This site asks a small binder to solve two problems at once. The target, a DUF2867 domain-containing protein (the sequence below may be only one domain of it), presents a mostly helical surface where greasy side chains, one tryptophan among them, lie beside a cluster of lysines and arginines. A binder has to cover the first group with well-fitted nonpolar side chains and answer the second with acids. Every structure and every effect described here is computed by a structure prediction model, and none has been confirmed by experiment.

Target sequence: MLLIMKVISENIPNESLIKTTSKRVDYSDTYSTTNHLDSLEKITNMVFANFPNWIIILMKLRNTIVKIFDLKTQKPPDYNTDFKVGGYVGFFKIYEIMNNEIILGADDKHLDFRVSVFNSQESTHNIKVSTIVQYNKRFGKVYMTIVKPFHRLIVKQVVRRAYKK

The starting binder is a 79-residue minibinder: QRRYYSIEELALRLQRYVEENIESGRASEEEAIRFFRELIRRARASSDFDPEDRRDFAAVLALVIAFYYGPEAAARLLQ

This is the structural model for those sequences.
Amino acid sequence: MLLIMKVISENIPNESLIKTTSKRVDYSDTYSTTNHLDSLEKITNMVFANFPNWIIILMKLRNTIVKIFDLKTQKPPDYNTDFKVGGYVGFFKIYEIMNNEIILGADDKHLDFRVSVFNSQESTHNIKVSTIVQYNKRFGKVYMTIVKPFHRLIVKQVVRRAYKK
Amino acid sequence: QRRYYSIEELALRLQRYVEENIESGRASEEEAIRFFRELIRRARASSDFDPEDRRDFAAVLALVIAFYYGPEAAARLLQ
Repeated sequence: MLLIMKVISENIPNESLIKTTSKRVDYSDTYSTTNHLDSLEKITNMVFANFPNWIIILMKLRNTIVKIFDLKTQKPPDYNTDFKVGGYVGFFKIYEIMNNEIILGADDKHLDFRVSVFNSQESTHNIKVSTIVQYNKRFGKVYMTIVKPFHRLIVKQVVRRAYKK
Repeated sequence: QRRYYSIEELALRLQRYVEENIESGRASEEEAIRFFRELIRRARASSDFDPEDRRDFAAVLALVIAFYYGPEAAARLLQ
């Protein structure tokens, strides 16, 4: 009997609209888990807002290092936490709310991020959390090289925390 | 007794060490590298880390060391 991994890496789901939200995909990843119990809204908050302290620690270390790139970590002027288009989950603004997919984004001078939480309705690994990144300046790739190992560690763990059997 | 460390436990140990020893100026470069090498060894022994996680964790530690002690120290950490 094989143990089912709680989180796996896979390609962006073909049915996801995340690629339509960006002009170019310079980097992407997708991590998936199983959860048939929670709403897509609740799962989006688990993944992007309700962080345990140890994940906040990794975020702070990342922010310390990237500060040399003049990254702003302050809340934007339009910040609000209503779960609607234009509201925010953590640092990400909600761009789209659809039946099977919620798409969020964050733009800065170096990188534009789009993230999605997609429900494929499959029996296992039905929740797909995808990230795409567009590099906006030539230093965007350098910036992403710094961010990437933090990002992958964090996203895999927050997706794992969304697992429910 | 003691098992393997989870990524949570290693992240907490990293933060504590950075705050108490690196930011304060108490840790030499050599001492910080030695501590971070131990964290890498623990990640390798942990079933909580797949091979991708091990590479990413080592990269995180190298970036932290490079920030506080320079890129040559990060190279020494990884060798």

In the starting model, two binder helices do most of the work. On helix 1, Ile7, Glu8, Ala11, Leu12, Leu14 and Gln15 lie along the target's Trp54, Ile57, Leu58 and Leu61. On helix 3, Asp56, Phe57, Ala59, Val60, Leu63 and Phe67 cover a stretch that includes Ile146, Pro149, Phe150 and Leu153. Between them, acids on the loop and at the start of helix 3 (Asp48, Asp50, Glu52, Asp53) pair with Lys156 and Arg160, while Asp56 pairs with Arg152. This design is the first reference.

The first variant carries V60S. Grafting V60S onto the reference is predicted to loosen its grip on the target severely. Val60 sits on helix 3 against the target's Pro149 and Phe150. With serine there, the model no longer settles on a reliable placement, so there are no new contacts to compare. A likely reason is that serine is smaller and polar, a poor partner for two nonpolar residues. The reference keeps Val60.

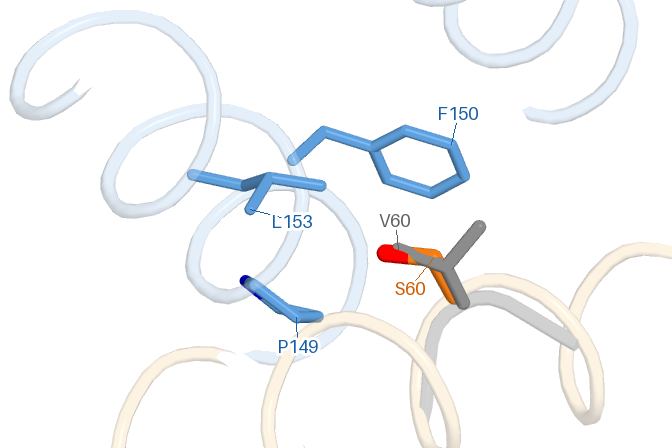
V60S in close-up, with the old side chain in gray, the new one in orange and the target's Pro149, Phe150 and Leu153 in blue. Only one of the repeated predictions is pictured each time, with dashes for its possible hydrogen bonds; the description keeps to bonds found in a majority of the models.

The same position takes a much larger side chain in V60W. Should this swap be made, recognition of the target is expected to deteriorate, again by a wide margin. Valine's contacts with Pro149 and Phe150 have no dependable counterpart, because the binding pose is once more uncertain. Tryptophan is largely nonpolar, so bulk is the more probable problem here. Val60 stays.

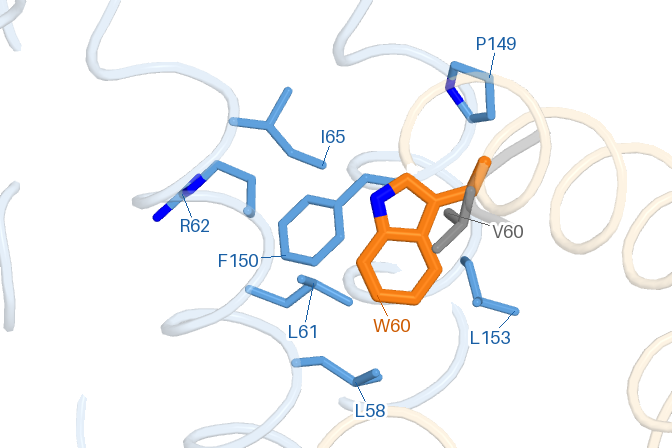
V60W in close-up, with target residues including Leu61, Ile65, Pro149 and Phe150.

L12P moves to helix 1, where Leu12 leans on the target's Ile57. The comment attached to this swap: predicted not to matter for binding. Proline still meets Ile57, although Ile7 loses Leu153 and Ala11 loses Leu58. Both side chains are nonpolar, which may be enough for this contact. Proline usually disrupts a helix, however, so the neutral result deserves caution. The reference keeps Leu12.

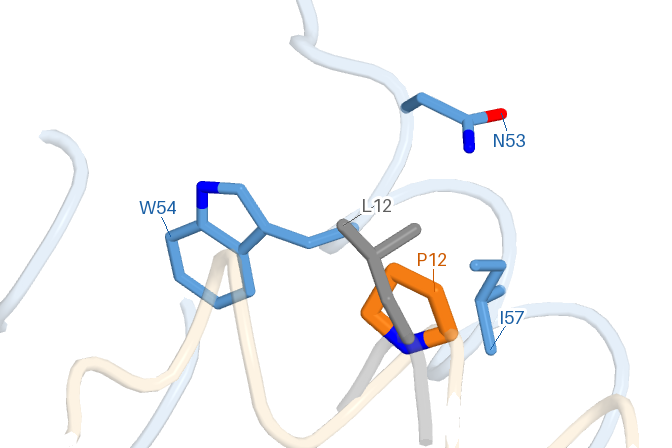
L12P in close-up, with the target's Asn53, Trp54 and Ile57.

V60I returns to helix 3. Grafting it onto the reference is predicted to improve its grip on the target. Isoleucine touches the same two residues as valine, Pro149 and Phe150. Around it, Asp53 gains a contact with Leu153, while Asp56 and Phe57 lose theirs with that residue and Ala11 loses Leu58. The contact list does not itself explain the gain; isoleucine's slightly greater nonpolar bulk may fill the space better. Ile60 is carried forward in the new reference.

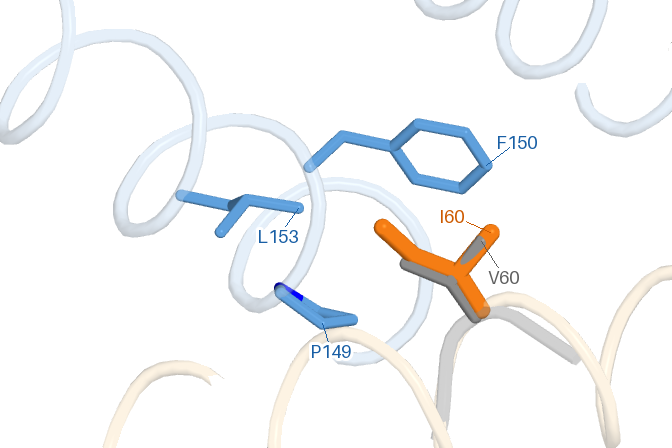
V60I in close-up, with the target's Pro149, Phe150 and Leu153.

L14F exchanges one large nonpolar side chain for another on helix 1. Should it be made, recognition of the target is expected to continue essentially unaltered. Leu14 touches the target's Leu61, and so does Phe14. Elsewhere, Leu12 reaches Trp54, Asp48 pairs with Arg160 and Glu52 touches Arg152, yet these additions bring no clear predicted benefit. The shared nonpolar character probably accounts for the tolerance. Leu14 remains.

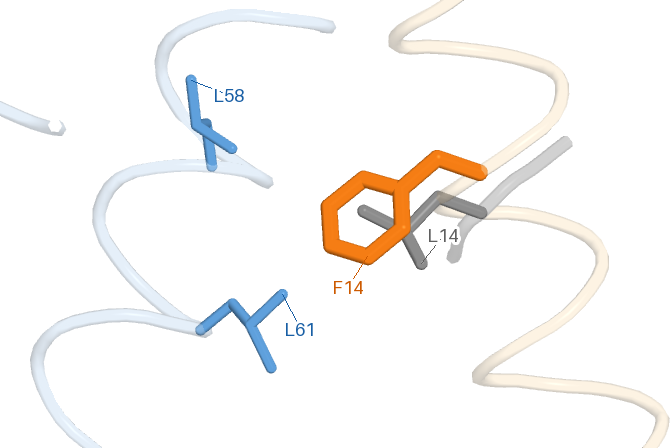
L14F in close-up, with the target's Leu58 and Leu61.

I60K puts a positive charge at the position now held by isoleucine. The comment attached to it: predicted to hurt binding, and badly. Ile60 rests on Pro149 and Phe150, whereas the lysine variant has no trustworthy pose from which to read contacts. Burying a charged side chain against nonpolar neighbors is usually costly, which may be the trouble. The reference keeps Ile60.

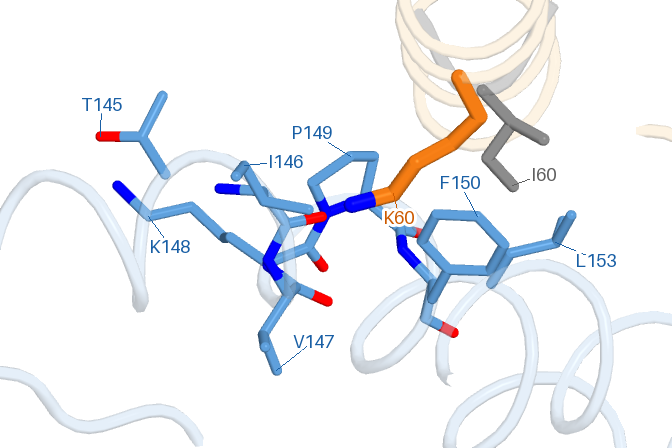
I60K in close-up, the variant laid onto the earlier design's pose, with target residues including Ile146, Pro149, Phe150 and Leu153.

F49L alters the loop leading into helix 3. Grafting it onto the reference is predicted to improve its grip on the target. Phe49 makes no lasting contact with the target; Leu49 makes only slight ones, with Leu153 and Gln157. Meanwhile Ile7 gives up its own contacts with those same two residues. So the contacts do not clearly account for the gain, though leucine's smaller size may suit this loop. Leu49 joins Ile60 in the reference.

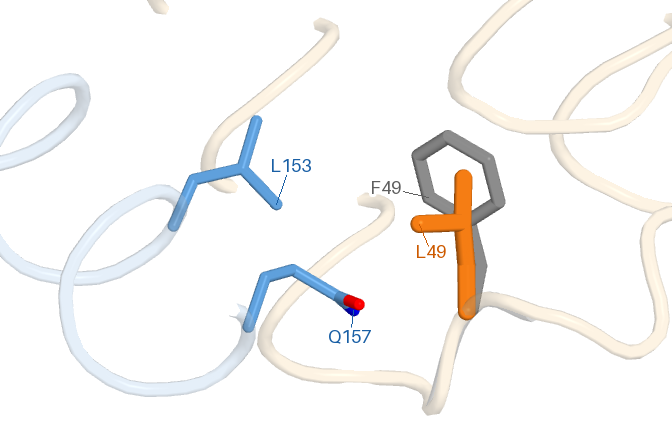
F49L in close-up, with the target's Leu153 and Gln157.

D53E lengthens an acid near the start of helix 3 without changing its charge. Should it be made, recognition of the target is expected to improve. Asp53 touches Leu153 and pairs with Lys156. Glu53 keeps contact with both residues, adds a hydrogen bond to Gln157 and forms its salt bridge with Arg160 instead. Other changes accompany it: Glu8 pairs with Arg161, Ala11 meets Ile57, and Glu52 hydrogen-bonds to Tyr31. The longer side chain plausibly extends the acid's reach. Glu53 is carried forward with Leu49 and Ile60.

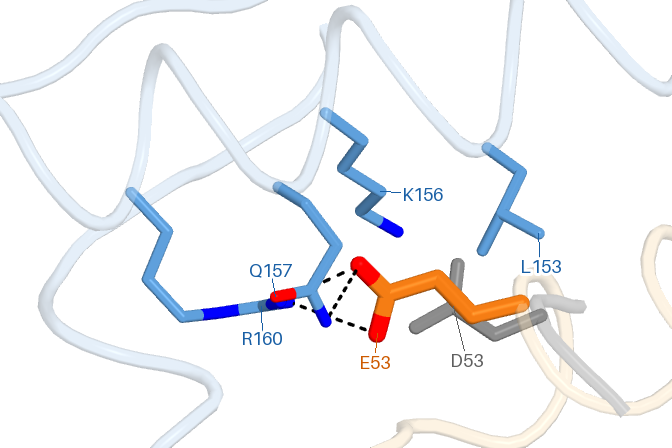
D53E in close-up, with the target's Leu153, Lys156, Gln157 and Arg160.

E52W replaces the neighboring acid with a large aromatic. The comment attached to it: predicted to hurt binding, plainly though not drastically. Glu52 hydrogen-bonds to the target's Tyr31 and forms a salt bridge with Lys156. Trp52 loses both and keeps only a marginal contact with Lys156. Tryptophan has no negative charge to offer the lysine, which probably explains much of the loss. Glu52 stays.

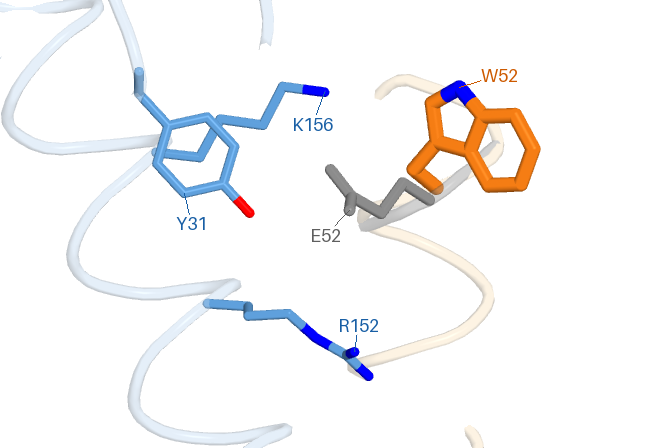
E52W in close-up, with the target's Tyr31, Arg152 and Lys156.

D56E makes the same exchange as D53E, one helical turn or so further along helix 3. Grafting it onto the reference is predicted to loosen its grip on the target severely. Asp56 touches Pro149 and Arg152 and holds Arg152 in a salt bridge. For Glu56 the model offers no pose firm enough to interpret. Since the charge is unchanged, the extra length is the likelier difficulty. Asp56 remains in the reference.

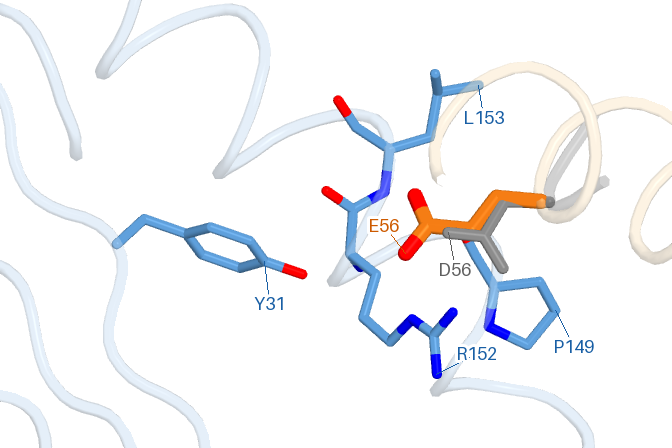
D56E in close-up, the variant laid onto the earlier design's pose, with the target's Tyr31, Pro149, Arg152 and Leu153.

D50Q neutralizes an acid in the loop. Should it be made, recognition of the target is expected to deteriorate sharply. Asp50 forms salt bridges with both Lys156 and Arg160. Glutamine is polar but uncharged, so it cannot replace those pairings, a probable cause of the decline. The variant's own contacts cannot be read, because its placement is unreliable. Asp50 stays.

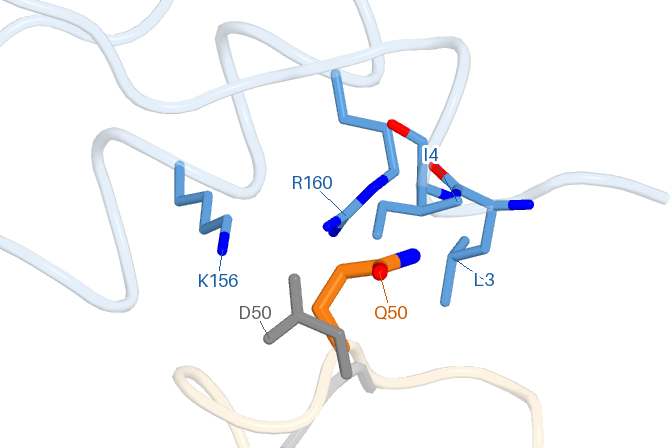
D50Q in close-up, the variant laid onto the earlier design's pose, with the target's Leu3, Ile4, Lys156 and Arg160.

D48E lengthens another loop acid. The comment attached to it: predicted not to matter for binding. In the current reference, residue 48 reaches the target through its backbone, which hydrogen-bonds to Gln157, and that bond is still present with glutamate. Because the side chain is not what makes this contact, its added length may have little influence. The reference keeps Asp48.

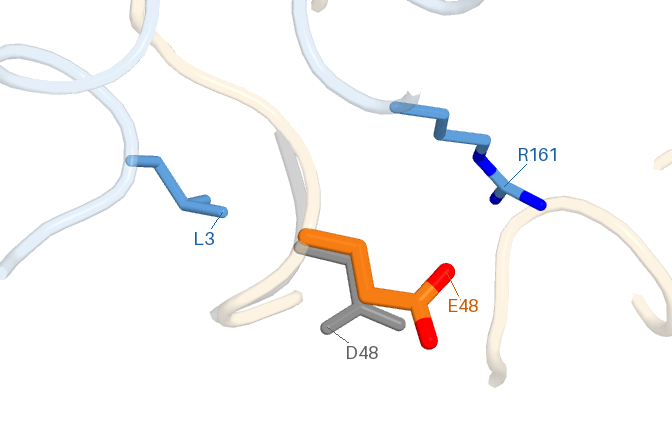
D48E in close-up, with the target's Leu3 and Arg161.

I7V trims a nonpolar side chain on helix 1. Grafting it onto the reference is predicted to leave its grip on the target about the same. Ile7 lies against Trp54, and Val7 does too; the one listed loss is Ala11's contact with Ile57. Valine is only slightly smaller and equally nonpolar, which fits the small effect. Ile7 remains.

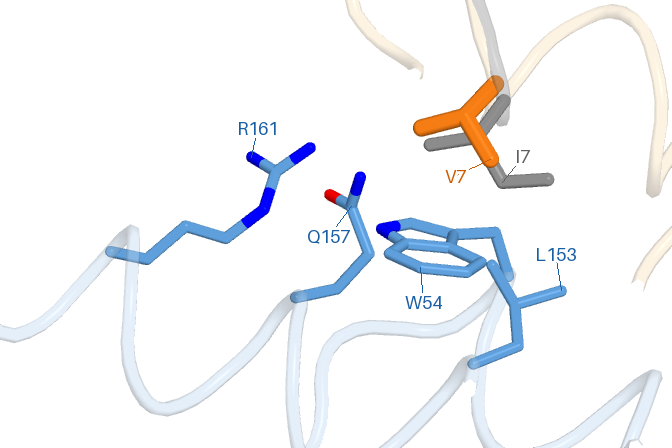
I7V in close-up, with the target's Trp54, Leu153, Gln157 and Arg161.

A59S adds a hydroxyl group on helix 3, next to Ile60. Should it be made, recognition of the target is expected to continue much as before. Ala59 touches Pro149, and Ser59 does the same. Serine is still small, so it probably fits without disturbance. Ala59 stays.

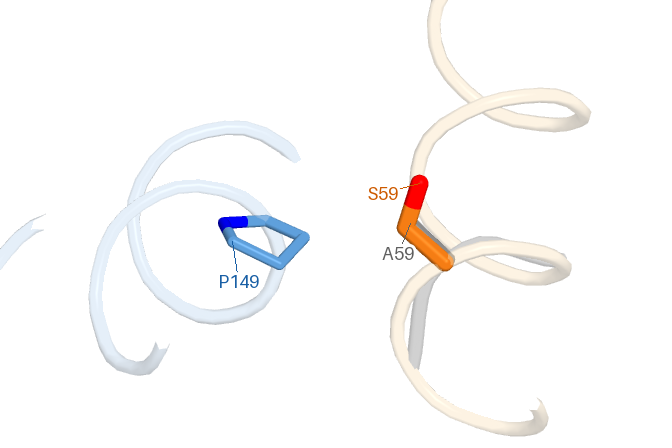
A59S in close-up, with the target's Pro149.

F57H exchanges one aromatic ring on helix 3 for a more polar one. The comment attached to it: predicted to hurt binding, by a large margin. Phe57 rests on the target's Leu153. His57 has no lasting contact, the whole pose shifts, and the salt bridge between Glu8 and Arg161 disappears. Histidine's greater polarity may make it a weaker match for leucine. The reference keeps Phe57.

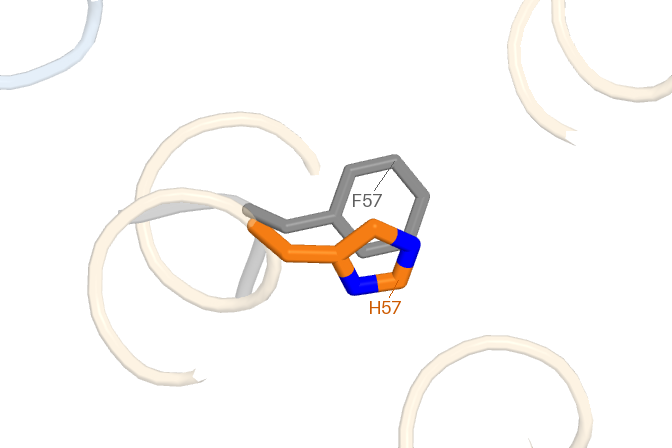
F57H in close-up, the old binder laid onto the new pose, with no target residue close enough to be drawn.

L49A revisits the loop and cuts its leucine down. Grafting it onto the reference is predicted to loosen its grip on the target, a plain loss rather than a collapse. Leu49's slight contacts with Leu153 and Gln157 vanish. Ile7 regains Leu153 and Ala11 regains Leu58, but Ala11 loses Trp54 and Ile57, and Glu53 no longer touches Gln157. Alanine is probably too small to do leucine's job here. Leu49 stays.

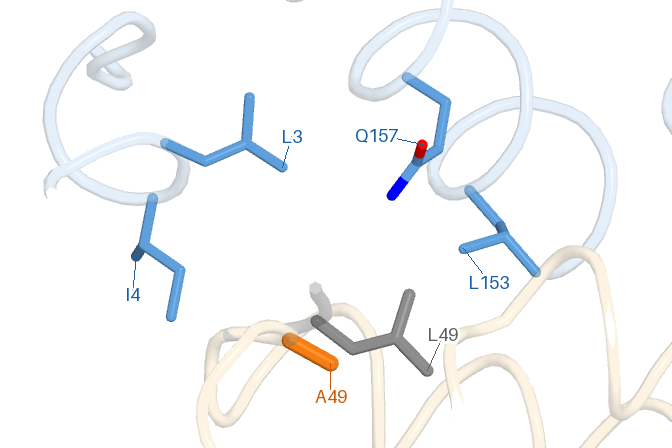
L49A in close-up, with the target's Leu3, Ile4, Leu153 and Gln157.

The overall best is therefore the reference carrying V60I, F49L and D53E. It is predicted to bind far better than the starting design, with a confidently modeled interface: QRRYYSIEELALRLQRYVEENIESGRASEEEAIRFFRELIRRARASSDLDPEERRDFAAILALVIAFYYGPEAAARLLQ

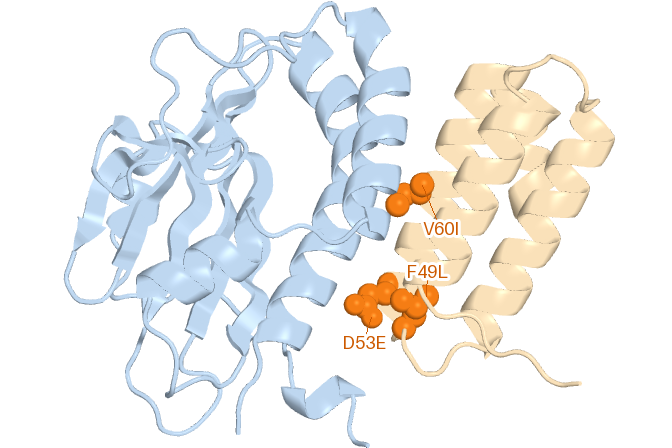
The whole final complex, with the target in pale blue, the binder in pale orange and the side chains that differ from the start shown as orange spheres.

What this target wants, as far as the predictions go, is a close nonpolar fit bordered by precisely sized acids. On helix 3, position 60 faces Pro149 and Phe150 and favors isoleucine, with valine a workable second; serine, lysine and tryptophan are all best avoided. Position 57 favors phenylalanine against Leu153, and histidine is a poor substitute. At loop position 49, leucine is favored over both phenylalanine and alanine, though its few contacts only partly explain why.

The acids are not interchangeable. Position 53 favors glutamate over aspartate, while position 56, facing Arg152, favors aspartate over glutamate. Position 50 needs its negative charge near Lys156 and Arg160, at least when the alternative is glutamine. Position 52 favors glutamate over tryptophan, the only replacement examined there.

Helix 1 looks more forgiving. Its nonpolar contacts with Trp54, Ile57 and Leu61 survive modest changes at positions 7 and 14, and position 12 even tolerates proline in the model, though that is a risky choice for a helix. Positions 48 and 59 also accept the small changes examined. Leu63 and Phe67 extend the nonpolar contact to Ile146, Thr64 and Ile65, but with no variant at either position, their importance remains an inference from the modeled structure.